# Mutating a minibinder against a DUF4939 domain-containing protein

The target is a DUF4939 domain-containing protein from *Heterobasidion irregulare*.

Target sequence: MSGQASTFTDTPPTTVQSGRGKVKLPDNYTGDHIESQKFMLQCLLLFTAESDRYKTDQDKISLVLSCMRYGTAGAWVENFLLKSVGVDPPTDLGTWMNFLAKFRLQFRETGKTNKA

Starting binder: MSRKERLKRRIADAARQLSLLDAGGGGDPEAIDRKKDRLFDIGGRIHDLLDEENAEFDPDDPEDIAIAAMIDSLFLQFMRSLERLARAAR

A model of the two together, with the target as the first chain:
Amino acid sequence: MSGQASTFTDTPPTTVQSGRGKVKLPDNYTGDHIESQKFMLQCLLLFTAESDRYKTDQDKISLVLSCMRYGTAGAWVENFLLKSVGVDPPTDLGTWMNFLAKFRLQFRETGKTNKA
Amino acid sequence: MSRKERLKRRIADAARQLSLLDAGGGGDPEAIDRKKDRLFDIGGRIHDLLDEENAEFDPDDPEDIAIAAMIDSLFLQFMRSLERLARAAR
């Protein structure tokens, strides 16, 4: 590659990818109900793009929890972990579908009607 | 065609694409990869729909409330399609 094209060779993203290329981690979710569905969709897109990393329900739930570090979301996560694991060794966070239902009840189903 | 009519069409089109993807066969690895690519693309469309709906949502407009409900149904359908694909990949 010569001339102007050299810069593109040095900088071409090694994006492998269209469907399953590297995807950014979701933005941190603090509990804003209007943003809850977009946040969850970002998680779902990540799971689709990197399905080899997020194979189990526990992997998926753990990723979502790690993105809910502050605000109302962070407080909810702390309470969820205390109830679900009790102590460090327990690793059963339940099923993905049950987790998603709890998330949507807390952050989606009240938020749309409360935002005016 | 109005912006809200275009949004409704895009929602219906995404739902139709999910239904077609779910109906398609193929348990071989390449077919599953193609379905994952299609789901990622449809998910990107849903993400764009959420951005557009959130940007101009008027809680006093019944049409905006209806569109939000349509997007909610589409999101649930997308989750079900992901689960079906995960079962097929096992």
């Amino acid at each position: 590659m010569s001339g102007q094209a050299s810069t593109f060779t040095d900088t071409p993203p090694t994006t492998v990818q269209s469907g399953r290329g590297k995807v950014k981690l979701p933005d941190n979710y603090t509990g804003d109900h209007i943003e809850s569905q977009k946040f969850m969709l970002q998680c779902l897109l990540l799971f689709t793009a990197e399905s080899d990393r997020y194979k189990t329900d526990q992997d998926k739930i753990s990723l979502v929890l790690s993105c809910m570090r502050y605000g109302t979301a962070g407080a909810w996560v702390e309470n969820f972990l205390l109830k679900s694991v009790g102590v460090d060794p327990p690793t059963d966070l339940g099923t993905w579908m049950n987790f998603l239902a709890k998330f949507r009840l807390q952050f989606r189903e009240t938020g749309k009607t409360n935002k005016a | 065609m109005s912006r809200k009519e275009r949004l409704k069409r895009r929602i219906a089109d995404a739902a139709r694409q999910l239904s077609l993807l779910d109906a398609g066969g193929g348990g071989d690895p390449e077919a599953i990869d193609r379905k994952k690519d299609r789901l990622f693309d449809i998910g990107g469309r849903i993400h764009d729909l959420l951005d557009e709906e959130n940007a101009e949502f008027d809680p006093d407009d019944p049409e905006d409330i209806a569109i939000a409900a349509m997007i909610d149904s589409l999101f649930l359908q997308f989750m079900r399609s992901l689960e079906r694909l995960a079962r097929a990949a096992r």

All structures here are computed, and each effect on binding comes from a calculated interface score rather than an experiment.

## D51M/M79W

This variant is predicted to weaken binding sharply. In the starting binder, Asp51 on helix 2 forms a salt bridge with target Lys38, and Met79 on helix 3 rests against target Leu100. Methionine cannot pair with a charge and tryptophan may be too bulky, but the variant has no reliable pose to check either idea against.

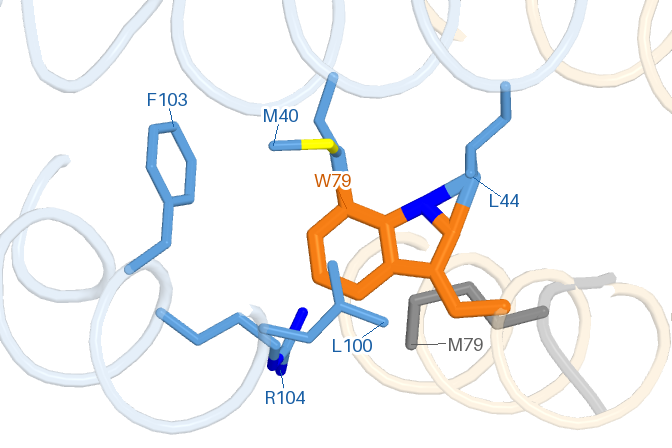
M79W near target Met40, Leu44, Leu100 and Phe103, with the old side chain gray, the new one orange and the target's residues blue. Only one of the repeated predictions is pictured each time, with dashes for its possible hydrogen bonds; the description keeps to bonds found in a majority of the models.

## F40D/P59N

The pair is far inferior by the score. Binder Phe40, on helix 2, covers target Val23, Leu45, Thr48 and Ala49, while loop residue Pro59 only grazes target Lys115. The new pose is uncertain, but I suspect the cost of putting a carboxylate on a largely nonpolar patch.

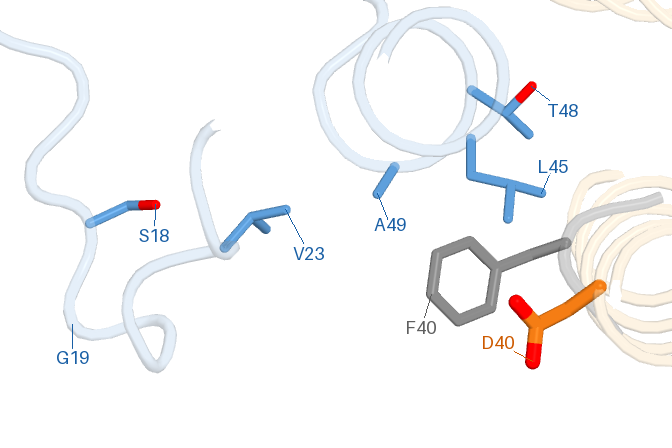
F40D with target Val23, Leu45, Thr48 and Ala49.

## F75M/L82V

These mutations are expected to enhance affinity, and the variant becomes the working design. Both shrink side chains on helix 3. Phe75 lay against target Gln37, Met40, Leu41, Leu44 and Arg104, of which Met75 keeps only Gln37; Val82 holds target Leu44 but releases Thr48. Binder Glu83 gains a salt bridge to target Lys60 while nearing target Asp57, a like charge, and binder His47 loses target Leu41 and Gln42. The contacts do not readily explain the gain; perhaps smaller side chains let the helix settle better.

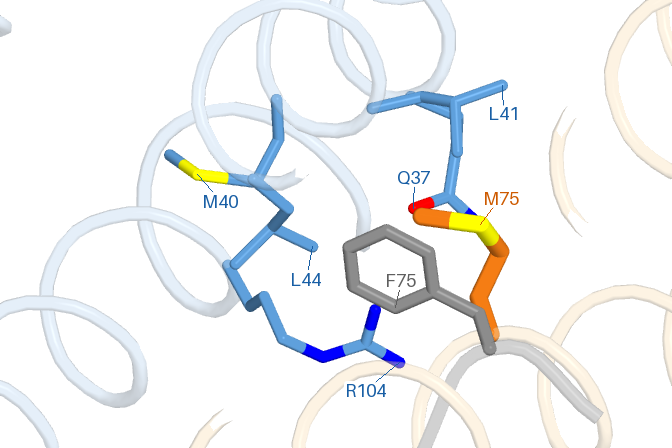
F75M with target Gln37, Met40, Leu41, Leu44 and Arg104.

## F57Y/L85Y

The two tyrosines are predicted to be beneficial and join the working design. On helix 3, Leu85 had no consistent partner, whereas Tyr85 reaches target Thr48, plausibly extending the buried surface. In the loop, Tyr57 brushes target Lys112 just as phenylalanine did. Binder Met75 picks up target Met40, although binder Lys36 loses target Thr48 and Ser51, and binder Met79 loses target Arg104.

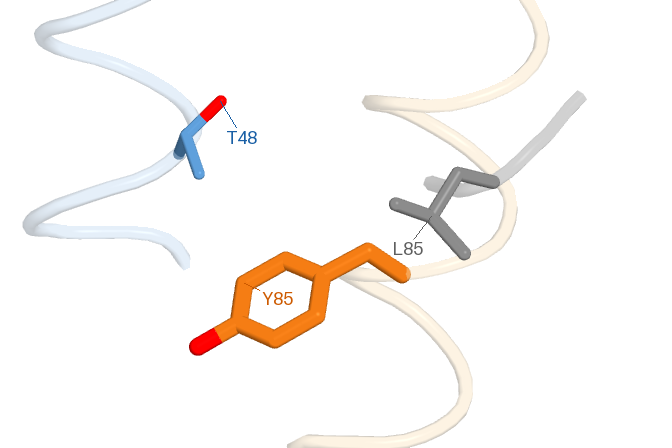
L85Y beside target Thr48.

## G43A/D51Q

This combination is expected to hurt badly. Binder Gly43 sits on helix 2 close to target Leu41 and Leu45, where even a methyl group might crowd the interface. Gln51 gives up the charge that paired with target Lys38. No dependable pose emerges, and either mutation could be responsible.

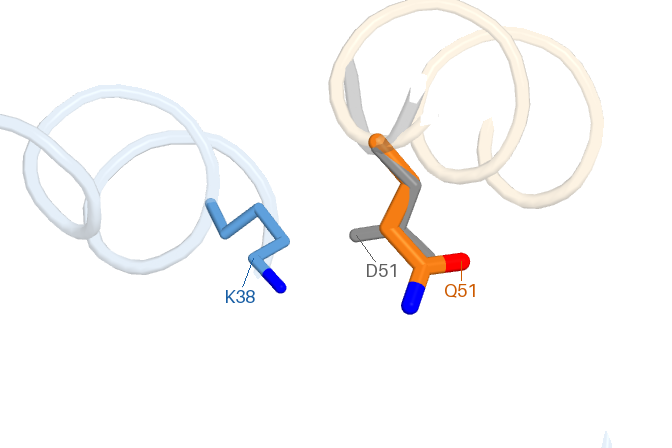
D51Q near target Lys38, with the variant laid onto the earlier design's pose.

## Y57R/P59Y/L76M

The predicted effect is neutral, so the working design stands. In the binder's loop, Arg57 skims target Thr113 and Lys115, and Tyr59 lies against target Lys112 and Thr113, improving on proline's glancing contact. Met76 reaches target Leu100 and Arg104, where leucine only brushed Met97. However, binder Glu53 loses its salt bridge to target Arg108, which may cancel the added packing.

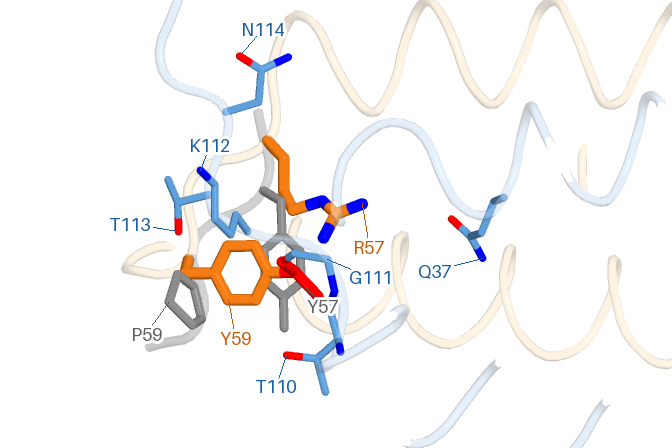
P59Y and Y57R with target residues Thr110 to Asn114.

## L39F/D72L

Binding is predicted to weaken greatly. Binder Asp72, on helix 3, hydrogen-bonds to target Gln37 and forms salt bridges with target Arg104 and Arg108; leucine can do neither. Phe39 also adds bulk where binder Leu39 met target Thr48. The pose is unresolved, but the lost polar network seems the likelier cause.

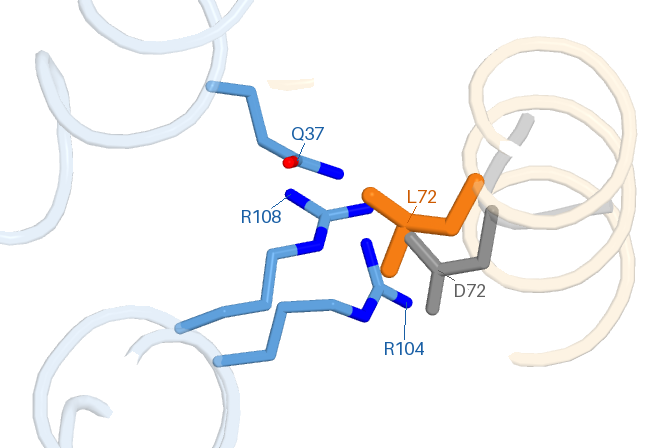
D72L near target Gln37, Arg104 and Arg108, with the variant laid onto the earlier design's pose.

## K36A/F40L/A68V

By the score this variant is much inferior, and it has no convincing pose. Binder Lys36 only grazed target Thr48 and Ala49, as binder Ala68 did target Arg108. Phe40 had far more to lose, and leucine probably cannot cover the ring's patch around target Leu45.

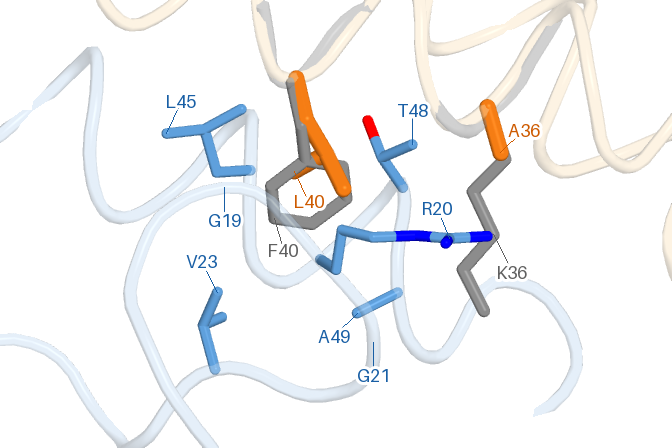
F40L and K36A near target Val23, Leu45, Thr48 and Ala49, with the variant laid onto the earlier design's pose.

## D51Q/D72E/A86S

These mutations are expected to reduce affinity substantially. Gln51 keeps only a faint contact with target Lys38. Glu72 still pairs with target Arg104 but loses Gln37 and Arg108, suggesting that length matters here as well as charge. Ser86 merely brushes target Lys60. The binder's Glu53 also parts from target Arg108, so salt bridges suffer on both helices.

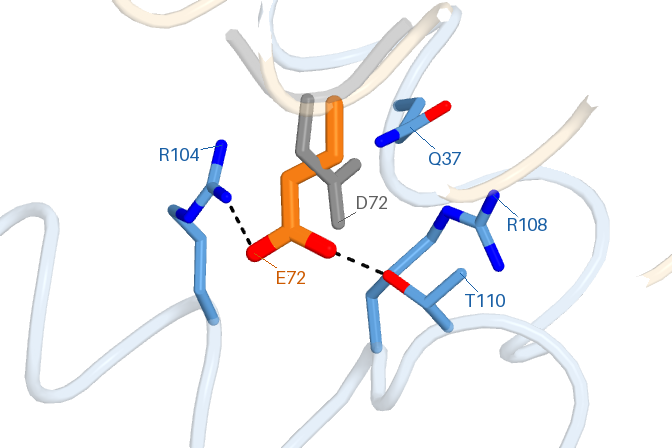
D72E with target Gln37, Arg104 and Arg108.

## I65L/I71N/R90N

This variant is superior by the score and takes over as the working design. The binder's terminal Arg90 hovered near target Asp52 and Lys55, whereas Asn90 hydrogen-bonds to the backbone of target Ser51. On helix 3, position 65 still has no regular partner and position 71 still only skims target Arg108. The new hydrogen bond is the visible candidate, though its contribution is not isolated.

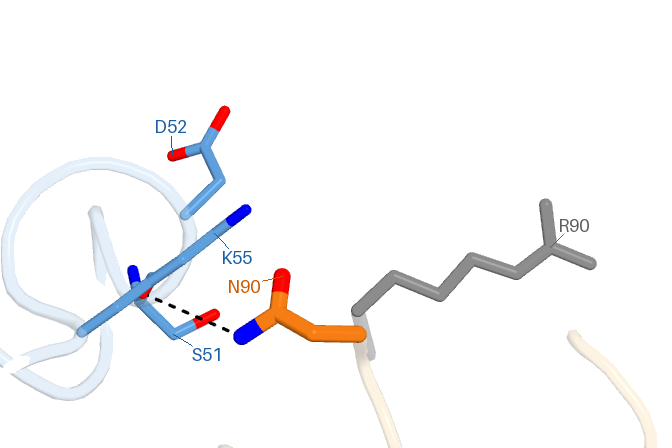
R90N with target Ser51, Asp52 and Lys55.

## K36E/F40L/A86K

The trio is predicted to be strongly deleterious. Binder Phe40 now spans target Val16, Leu45, Thr48 and Ala49, and leucine retains only Thr48. Glu36 loosens its hold on target Ala49. Lys86 gains target Phe47, Ser51 and a hydrogen bond to the Tyr54 backbone, but sits near the positive Lys60. Binder Asn90 loses its hydrogen bond. The new contacts at the edge apparently cannot repay these losses.

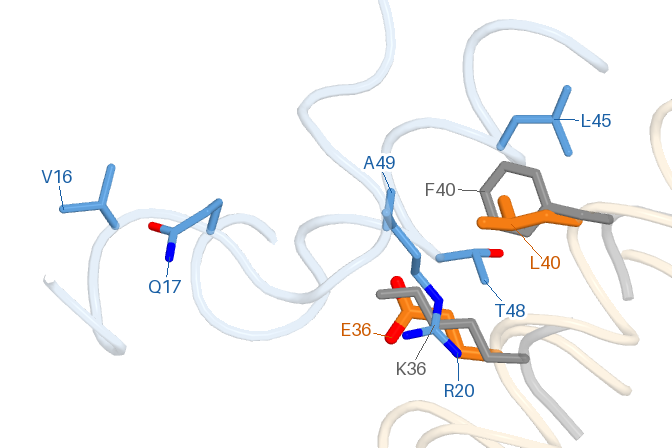
F40L and K36E with target Val16, Leu45, Thr48 and Ala49.

## E53D/L76F

A large drop in affinity is expected. Binder Glu53, on helix 2, bridges target Arg108 and Lys112; aspartate, one methylene shorter, holds neither, presumably for lack of reach. Phe76 gives up leucine's contact with target Arg104 and only grazes Met97. The backbone of binder Ala68 also loses a hydrogen bond to target Arg108.

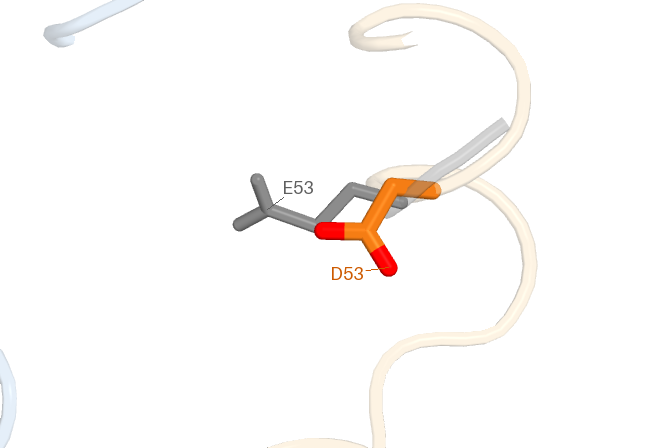
E53D, with the old binder laid onto the new pose and no target residue close enough to draw.

## D37Q/M79I

Predicted binding is essentially unchanged, and neither mutation is kept. Binder position 37 has no stable target contact either way. Ile79 meets target Leu44, Met97 and Leu100 just as methionine does, so this nonpolar site seems to accept either shape. Elsewhere, binder Asp72 trades its salt bridge with target Arg104 for a backbone hydrogen bond, and binder Glu83 hydrogen-bonds to target Trp96.

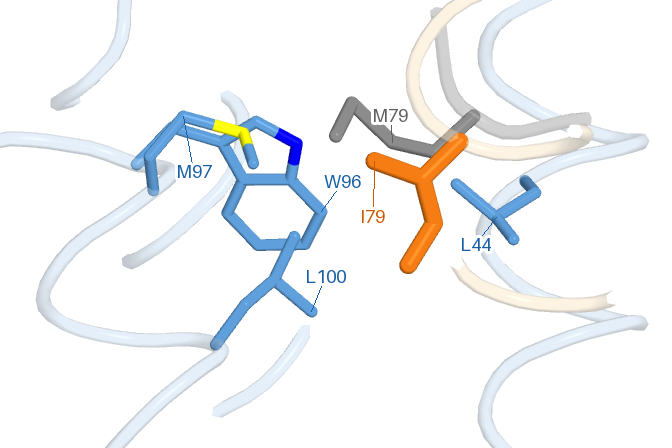
M79I with target Leu44, Trp96, Met97 and Leu100.

## N54S/A86N

The score rates this pair about level with the working design, which stays. Binder Asn54 rests on target Ile34 and hydrogen-bonds to its backbone, while serine hardly reaches it. Asn86 makes only light contacts around target Phe47 and Ser51. Binder Glu83 gains packing and a hydrogen bond with target Trp96, possibly offsetting the loss.

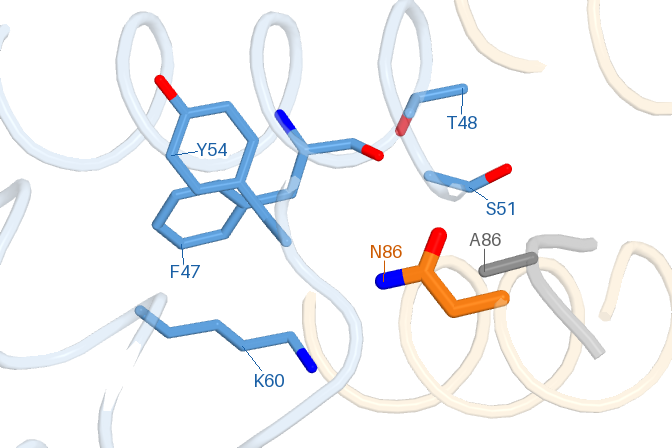
A86N with target Phe47, Thr48, Ser51, Tyr54 and Lys60.

## L39N/F40M

These mutations are expected to hurt considerably. Binder Met40 keeps target Leu45 and Thr48 but lets go of Val16 and Ala49, and polar Asn39 largely loses leucine's contact with target Thr48. Binder Asn90 loses its hydrogen bond too. A flexible chain seems a poor substitute for the broad ring.

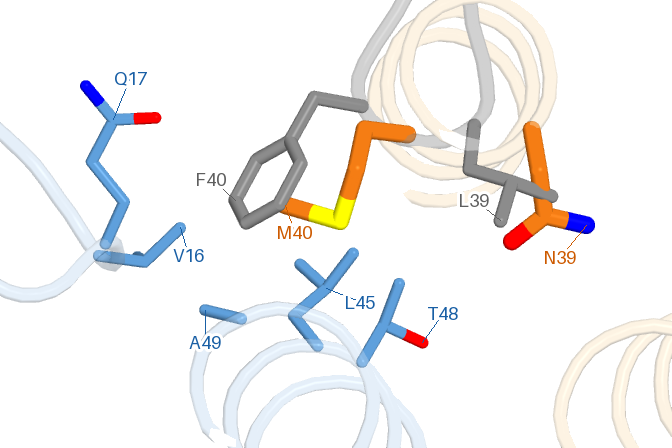
F40M and L39N with target Val16, Leu45, Thr48 and Ala49.

## L50H/F78L

The variant is predicted to weaken binding severely. Binder Leu50, on helix 2, lies along target Gln37 and Lys38, and Phe78, on helix 3, covers target Leu41, Leu44 and Leu45. A more polar histidine and a smaller leucine could each erode that packing, but the pose is too uncertain to tell.

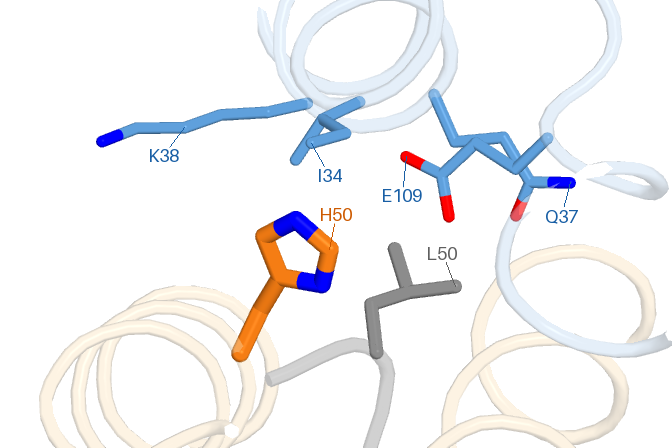
L50H with target Ile34, Gln37, Lys38 and Glu109.

## L50A/Y57F/E83F

This set scores as far inferior, with no trustworthy pose. Alanine removes most of the side chain that met target Gln37 and Lys38. Binder Tyr57 now packs against target Lys112 and hydrogen-bonds to its backbone, a bond that may need the hydroxyl. Phe83 replaces a glutamate that only brushed target Trp96. The individual costs cannot be separated.

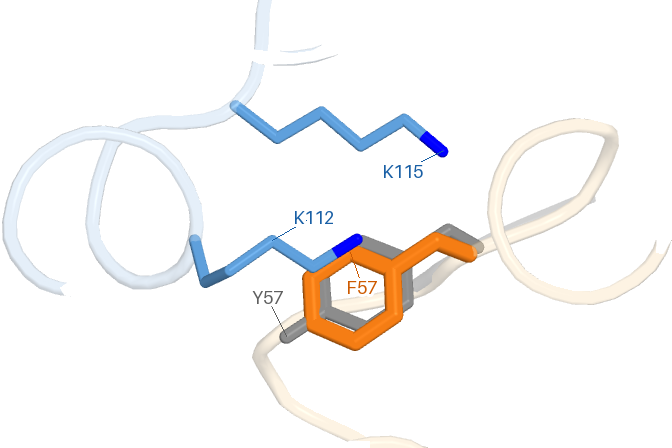
Y57F near target Lys112 and Lys115, with the variant laid onto the earlier design's pose.

## N54Q/M75F

The prediction is strongly deleterious, and no pose is well defined. The longer Gln54 may misplace the amide that bonded to the backbone of target Ile34. Phe75 restores a ring where binder Met75 fits against target Gln37, Met40 and Leu41. The starting design accommodated that ring, so it cannot simply be blamed.

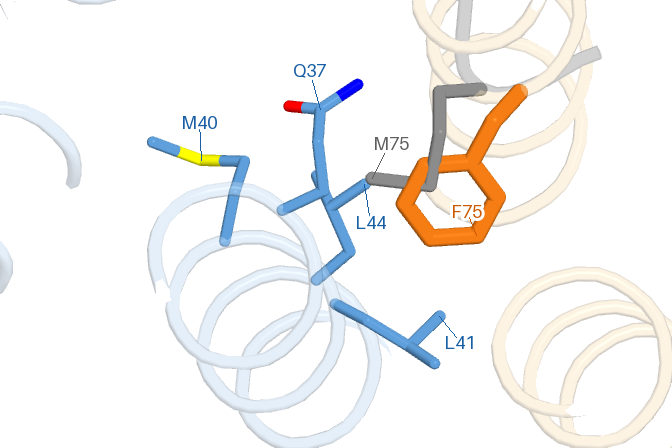
M75F near target Gln37, Met40, Leu41 and Leu44, with the variant laid onto the earlier design's pose.

## F40Y/Y85Q

Affinity is expected to fall steeply. Binder Tyr40 keeps target Leu45 but exchanges Val16, Thr48 and Ala49 for Arg20 and Val23, perhaps to accommodate its hydroxyl. Gln85 loses target Thr48 as well. Binder Phe78 slips off target Leu45, and binder Asn90 loses its hydrogen bond.

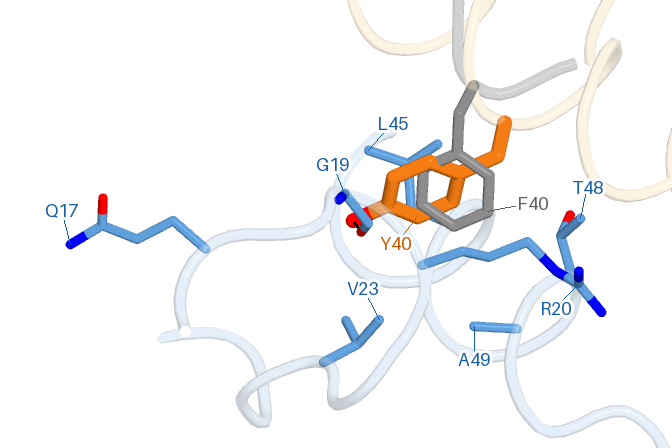
F40Y with target Arg20, Val23, Leu45, Thr48 and Ala49.

## The final design

The best design carries F57Y/I65L/I71N/F75M/L82V/L85Y/R90N. It is far superior to the start by the score, and its interface is predicted with confidence.

Final sequence: MSRKERLKRRIADAARQLSLLDAGGGGDPEAIDRKKDRLFDIGGRIHDLLDEENAEYDPDDPEDLAIAAMNDSLMLQFMRSVERYARAAN

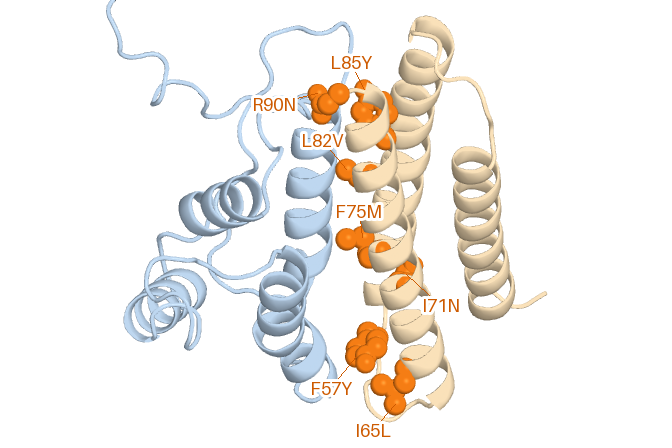
The final complex, with the target pale blue, the binder pale orange and the side chains that differ from the start as orange spheres.

## What this target wants

The predictions favor a nonpolar center over target Leu41, Leu44, Leu45 and Thr48, supplied by binder Leu39, Phe40, Ile46, Met75, Phe78, Val82 and Tyr85, with Leu50 alongside target Gln37 and Lys38. Binder position 79 takes methionine or isoleucine. Phenylalanine is preferred at 40, where every variant with aspartate, leucine, methionine or tyrosine scores far lower, though always with other mutations present.

Around that center, the models favor acidic binder side chains of the right length: Asp51 for target Lys38, Glu53 for Arg108 and Lys112, and Asp72 for Arg104 and Arg108. Binder Asp33 also pairs with target Arg20, but was never varied. At the edges, binder Asn54, Tyr57 and Asn90 hydrogen-bond to the target's backbone.

The predictions argue against neutralizing or resizing the acids at 51, 53 and 72, against shrinking or adding polarity to binder residues 40, 50 and 78, and against relying on peripheral contacts to make up for such losses.